# Minibinder substitutions against a Ferruginibacter response regulator

The target was a response regulator transcription factor from Ferruginibacter, possibly a single domain of it.

Target sequence: MAKILIVEDTEDILEMLDFIIQRHGHQSSVACCRAELLANLSIITPDLILMDVMLKNEDGRKLCKEVKETNPNIKVILLSASFEKLKTYRENKADDFIEKPFDINTLLAKINKHLS

Starting binder sequence: HLDSFDVTVDGNRFQAYVTDDGEVLAFPAKSSTIRVSEARAIAERALERIAEVLLEEGDRAIDRSVEPSIRVIPFGDDPTEAPAMVYIRAPLR

Predicted complex (target, then binder):
Amino acid sequence: MAKILIVEDTEDILEMLDFIIQRHGHQSSVACCRAELLANLSIITPDLILMDVMLKNEDGRKLCKEVKETNPNIKVILLSASFEKLKTYRENKADDFIEKPFDINTLLAKINKHLS
Amino acid sequence: HLDSFDVTVDGNRFQAYVTDDGEVLAFPAKSSTIRVSEARAIAERALERIAEVLLEEGDRAIDRSVEPSIRVIPFGDDPTEAPAMVYIRAPLR
Repeated sequence: MAKILIVEDTEDILEMLDFIIQRHGHQSSVACCRAELLANLSIITPDLILMDVMLKNEDGRKLCKEVKETNPNIKVILLSASFEKLKTYRENKADDFIEKPFDINTLLAKINKHLS
Repeated sequence: HLDSFDVTVDGNRFQAYVTDDGEVLAFPAKSSTIRVSEARAIAERALERIAEVLLEEGDRAIDRSVEPSIRVIPFGDDPTEAPAMVYIRAPLR
């Protein structure tokens, strides 16, 4: 069991991710923007963040760098429909990436890979 | 009690879950194989198969007085070939 923070602004995708993660034995928290991400981090330290690259008013790659600067042990997996934005994920300090649309087993396998 | 199960329609396997809040949620196991042009039709057939399994094996019924939610989330601009994520949500009686 791990604490996973989901940063995603598309409500349907957020609901799906939240359900899948909880159904598979993890605790989840949700954030739709930078302000909510920071609010969550002020209360809890997640083990892993699922971070959408394309947020309404923000770039998840920049947020990943920001999180890692103050919380280097938190794992971050970037999500995007654009492989071009994911191929440089290490430059943004992310630990992994997932291309959207994703398969459930791929999502869970990558989560478990970085928590063990 | 029946709380999770799979259905397959036209070669597309859907994973279905009965929630504590009295709903069924379902989505494809492999979203990358579903195209936006066919997604709603596949989801509608999946919902009907889900309804059959709930009734026959779970002794539960979809609340037909409420419109089910079928969400198709395309990833790309191609109106026919873009891959899509599909999310089915329906309340139970």

All complexes here were modeled, and the binding outcomes drawn from them are predictions, not measurements.

## 1. Asp3Glu and Pro83Ile

Together, Asp3Glu and Pro83Ile were predicted to hurt binding. Both sat in binder loops, where Asp3 had grazed target Arg23 and Pro83 had rested against target Pro101. The variant could not be placed reliably on the target, and neither substitution could be blamed individually. The starting binder remained the parent sequence.

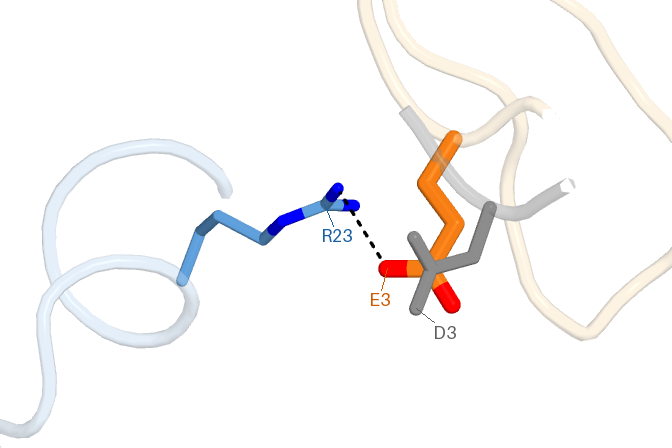
Asp3Glu beside target Arg23, with the old side chain in gray, the new one in orange and target residues in blue. Throughout, dashed lines are the polar contacts of just the one model drawn; the text goes by what most predictions agree on, which may be fewer bonds.

## 2. Met85Glu

In the Met85Glu variant, the modeled interaction with the target was weakened. Met85, on the binder's fifth strand, had lain against target Met16, Pro101 and Phe102. Glutamate gave no dependable complex, probably because a negative charge was costly to bury among these nonpolar residues. The substitution was dropped.

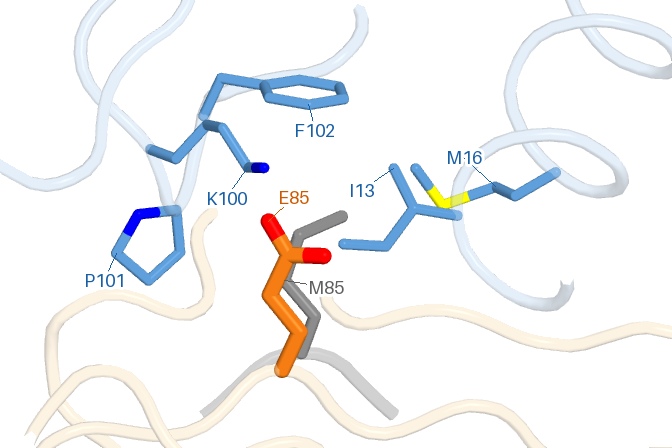
Met85Glu with target Ile13, Met16, Pro101 and Phe102.

## 3. Phe75Leu

With Phe75Leu, the binder was predicted to bind much less readily. The ring of this binder loop residue had covered target Ile13, Ala81, Lys100 and Pro101, and the leucine variant had no well-defined binding mode. This parent sequence may have depended on that broad contact, and Phe75 stayed.

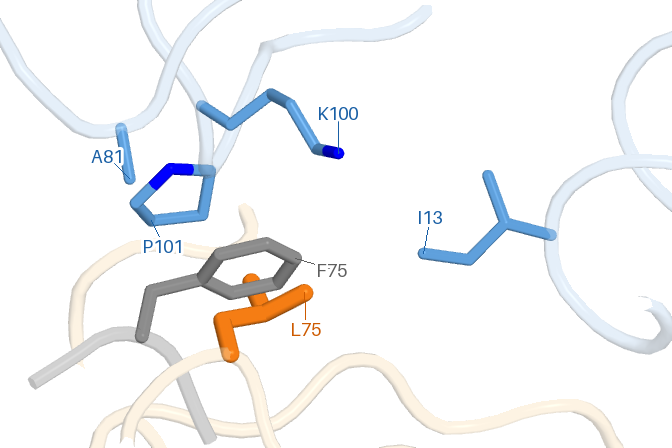
Phe75Leu with target Ile13, Ala81, Lys100 and Pro101.

## 4. Phe75Glu

When Phe75Glu was introduced, predicted binding weakened sharply. Glutamate could in principle have paired with target Lys100, but no trustworthy complex emerged. In this parent sequence, neither a smaller hydrophobic side chain nor an acidic one stood in for the ring.

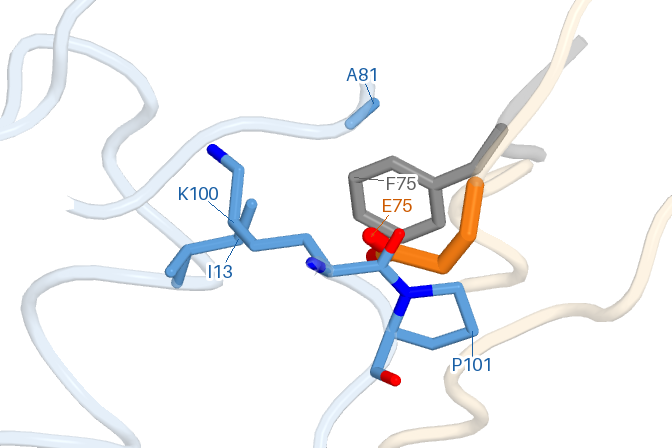
Phe75Glu near target Ile13, Ala81, Lys100 and Pro101, with the two binders superimposed.

## 5. Ser4Glu

The Ser4Glu variant kept about the same predicted affinity. Ser4, on the binder's first strand, had only brushed target Arg23, and glutamate did likewise without forming a salt bridge. The position appeared peripheral, and the substitution was not kept.

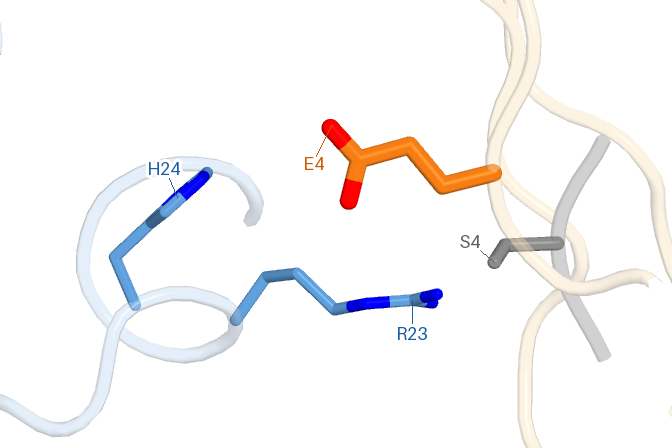
Ser4Glu beside target Arg23 and His24.

## 6. Ser31Arg

The Ser31Arg substitution was predicted to help binding. This binder loop position hydrogen-bonded to target Asp103 through its backbone both before and after, and arginine added no salt bridge. Elsewhere, binder Gln15 and Tyr17 gained contact with target Ile104, Tyr17 formed a hydrogen bond to target His24, and binder Lys30 lost its packing against Asp103. The benefit may therefore have come from a shift in how the binder sat. This design became the parent sequence.

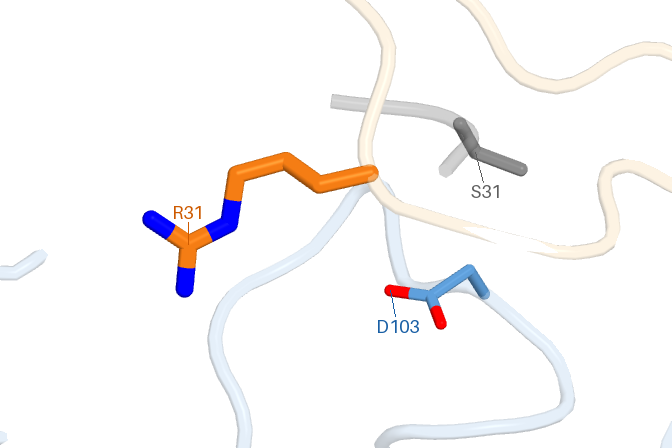
Ser31Arg near target Asp103, with the two binders superimposed.

## 7. Ala29Ile

In the Ala29Ile variant, the computed interaction was greatly weakened. Ala29, in the same binder loop, had used its backbone to hydrogen-bond with both the backbone and side chain of target Asn105. Isoleucine left the complex uncertain, perhaps because its branched bulk hindered such a close approach. Alanine was retained.

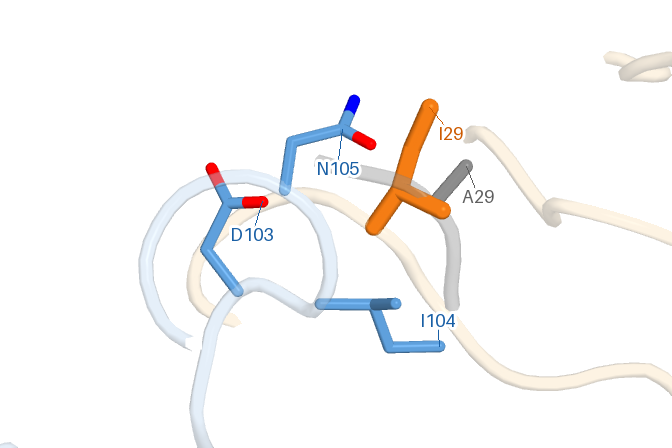
Ala29Ile with target Asp103, Ile104 and Asn105.

## 8. Arg71Asn

Carrying Arg71Asn, the binder was expected to bind far less readily. Arg71, on its fourth strand, had formed a salt bridge with target Asp12. The variant had no reliable placement, and short, neutral asparagine presumably lacked both the reach and the charge for this acidic stretch of helix. Arginine stayed.

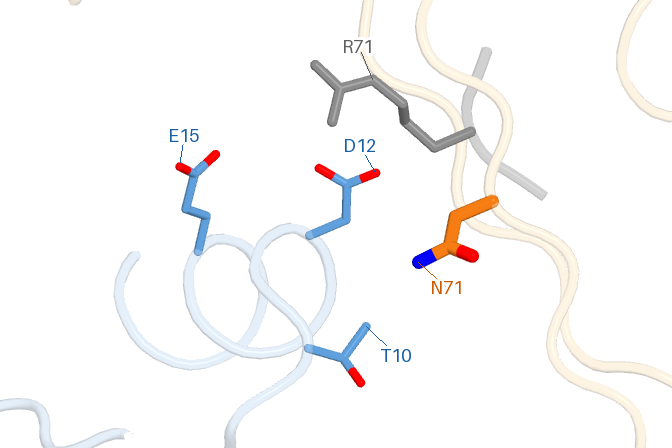
Arg71Asn with target Thr10, Asp12 and Glu15.

## 9. Met85Gln

Once Met85Gln was introduced, predicted binding improved greatly. Glutamine preserved methionine's contacts with target Met16, Pro101 and Phe102, reached target Ile13 as well, and hydrogen-bonded to the backbone of Phe102. Its neutral amide can donate a hydrogen bond, which the charged glutamate of design 2 could not. The site thus seemed to reward a long, uncharged side chain with a polar tip. This design became the parent sequence.

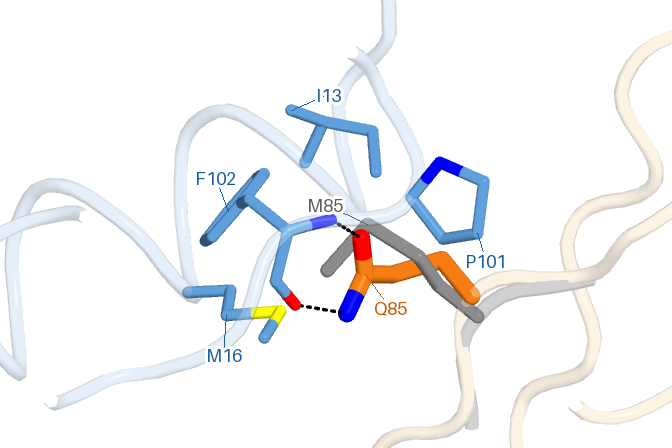
Met85Gln with target Ile13, Met16, Pro101 and Phe102.

## 10. Pro28Phe

The Pro28Phe variant lost much of its predicted affinity. Pro28, on the binder's third strand, had shared a backbone hydrogen bond with target Ile104, whereas phenylalanine merely skimmed target Phe102 and Ile104. Binder Ala29 lost its bond to the backbone of target Asn105, and binder Gln15 and Tyr17 lost their packing on Ile104. New contacts from binder Ala29 to Ile104 and binder Arg71 to target Glu15 did not compensate. The ring had probably disturbed the backbone pairing, and proline was kept.

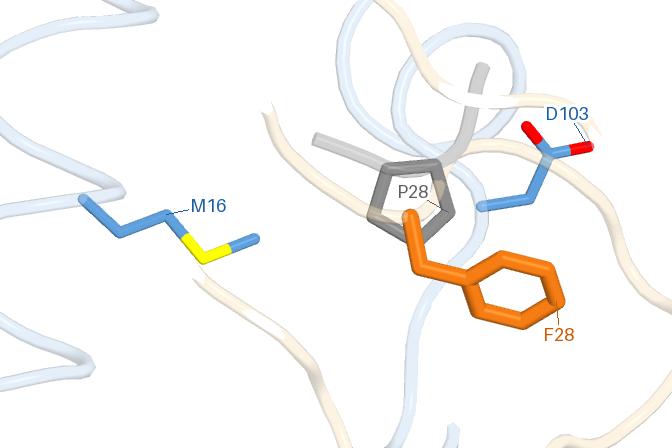
Pro28Phe near target Met16 and Asp103.

## 11. Ile73Phe

The Ile73Phe substitution hurt predicted binding. Ile73, on the binder's fourth strand, had touched target Asp12 and Ile13, but phenylalanine kept only Asp12. The lost hydrophobic contact likely outweighed a new salt bridge between binder Arg71 and target Glu15. The parent sequence was unchanged.

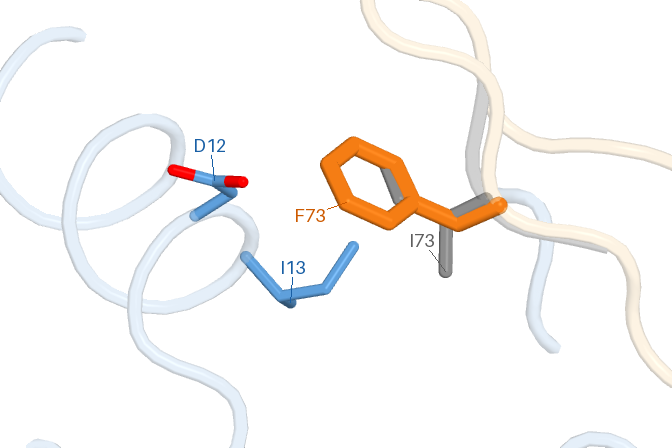
Ile73Phe with target Asp12 and Ile13.

## 12. Leu25Tyr

In the Leu25Tyr variant, the predicted interaction was essentially preserved. Both side chains lay against target Phe19 from the binder's third strand, suggesting room for different shapes there. Binder Tyr87 also picked up contact with target Asp12, to no clear benefit, and the substitution was not adopted.

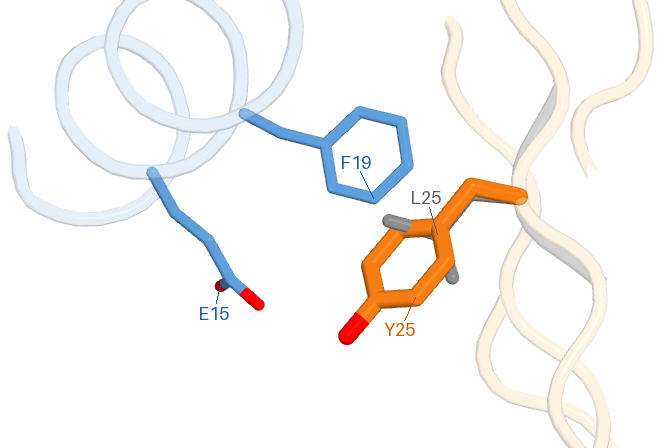
Leu25Tyr beside target Glu15 and Phe19.

## 13. Pro28Ala and Ile73Arg

With Pro28Ala and Ile73Arg, the binder was predicted to bind far less readily. No credible complex retained the backbone bond from binder position 28 to target Ile104 or the packing of position 73 against target Asp12 and Ile13. Added backbone flexibility or a charge beside Ile13 could each have been responsible. Both substitutions were discarded.

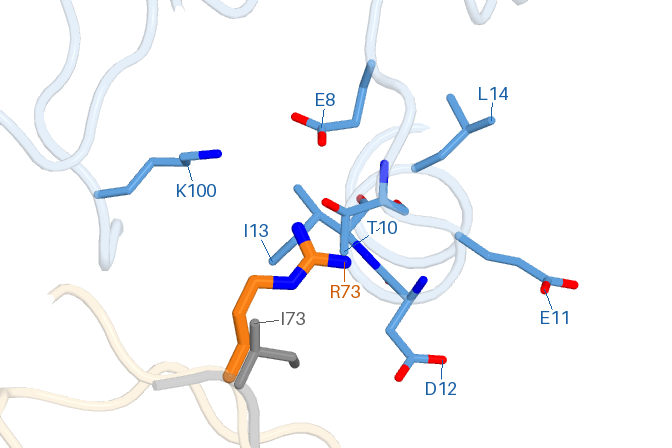
Ile73Arg among target Glu11, Asp12, Ile13 and Lys100, with the two binders superimposed.

## 14. Arg31Trp

When Arg31Trp was introduced, computed binding fell steeply, and the binder's position became uncertain. Binder Arg31 had bonded to target Asp103 only through its backbone, so the contacts did not explain the loss. A bulky ring may have suited this loop less than polar serine or arginine. Arg31 remained.

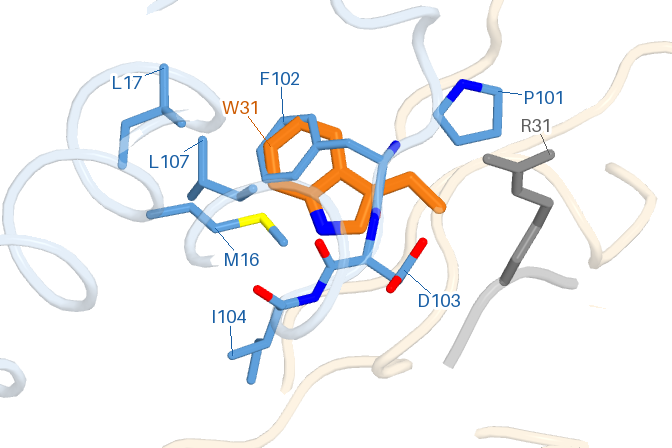
Arg31Trp near target Phe102, Asp103 and Ile104, with the two binders superimposed.

## 15. Ala29Tyr and Gln85Leu

The variant with Ala29Tyr and Gln85Leu suffered a large loss of predicted affinity. Binder Tyr29 packed against target Ile104 and Asn105 and hydrogen-bonded to both backbones, though the bond to the Asn105 side chain disappeared. Binder Leu85 touched only target Met16, giving up Ile13, Pro101 and Phe102, including the hydrogen bond. Those losses offered a plausible cause, but neither substitution was tested alone, and neither was kept.

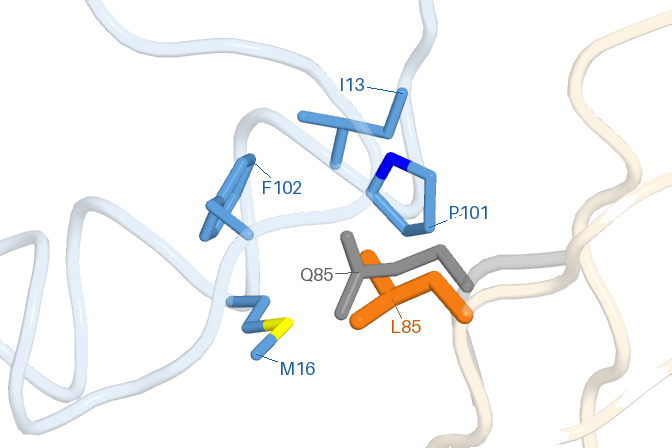
Gln85Leu with target Ile13, Met16, Pro101 and Phe102.

## 16. Leu25His and Lys30Gly

Together, Leu25His and Lys30Gly were predicted to help binding. Binder His25 lay against target Phe19 as leucine had. In the binder loop, Lys30 had grazed target Asp103 and Asn105, while glycine grazed only Asp103. Binder Arg71 gained a salt bridge to target Glu15, and binder Arg31 lost its backbone bond to Asp103. These contacts did not clearly explain the gain or assign it to either substitution. Both entered the parent sequence.

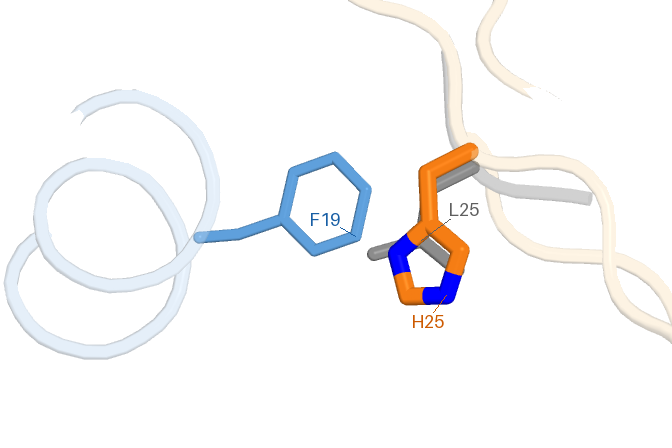
Leu25His beside target Phe19.

## 17. Val18Pro and Phe75Glu

In the variant combining Val18Pro and Phe75Glu, the modeled interaction was about the same. On the binder's second strand, Pro18 maintained valine's backbone hydrogen bond to target Arg23. Binder Glu75 lost the ring's contact with target Ala81, but still lay against target Lys100 and Pro101 and formed a salt bridge with Lys100. Phe75Glu had fared very poorly in design 4, so its effect apparently depended on the rest of the binder. The pair was not carried forward.

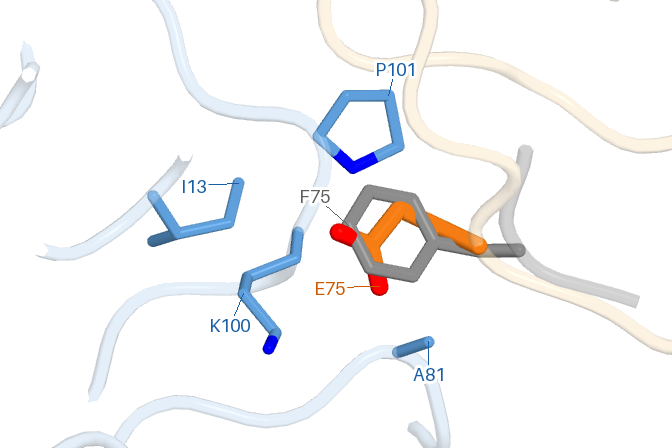
Phe75Glu with target Ile13, Ala81, Lys100 and Pro101.

## 18. Val18Pro

With Val18Pro alone, the binder was predicted to bind about as before, and valine was retained. The backbone bond to target Arg23 survived, presumably through the carbonyl that proline also offers. This suggested that Phe75Glu had been tolerated in design 17 because of the substitutions accumulated earlier, with little help from Pro18.

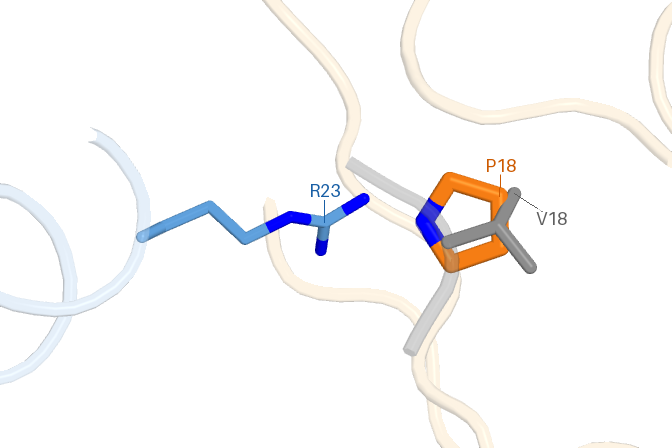
Val18Pro beside target Arg23.

## What the predictions favored

Design 16 was the best overall, combining Leu25His, Lys30Gly, Ser31Arg and Met85Gln. Its interface was modeled with confidence, and its predicted binding was far better than the starting binder's.

Final binder sequence: HLDSFDVTVDGNRFQAYVTDDGEVHAFPAGRSTIRVSEARAIAERALERIAEVLLEEGDRAIDRSVEPSIRVIPFGDDPTEAPAQVYIRAPLR

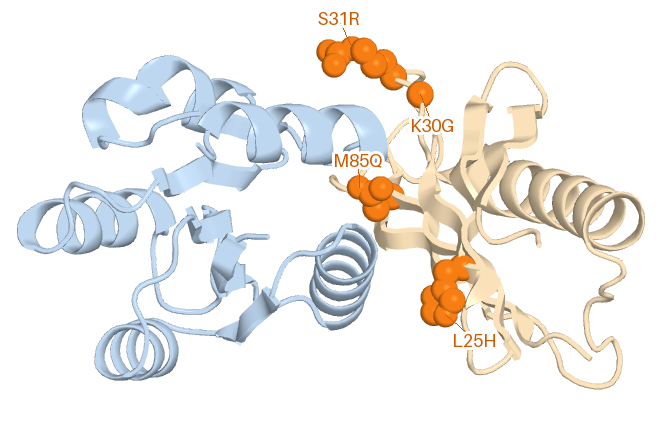
The final complex, with the target in pale blue, the binder in pale orange and the side chains that differ from the start as orange spheres.

The predictions favored nonpolar cover for target Ile13, Met16, Phe19 and Ile20, supplied largely by binder Tyr17, Phe27 and Ile73, with some latitude at position 25. Within this surface, binder Gln85 combined packing with a hydrogen bond to the backbone of target Phe102. Phenylalanine was the safer choice at binder position 75, over target Lys100 and Pro101, although glutamate was tolerated in a stronger parent sequence.

Around that core, the models paired target Asp12 and Glu15 with long, basic side chains at binder positions 71 and 89, while binder Tyr87 also hydrogen-bonded to Glu15. Binder Pro28 and Ala29 held target Ile104 and Asn105 through backbone hydrogen bonds, and binder Arg31 bonded to target Thr106. On the binder, the predictions argued against bulk at positions 28 and 29, large rings at 31 and 73, a short neutral residue at 71, and a negative charge at 85.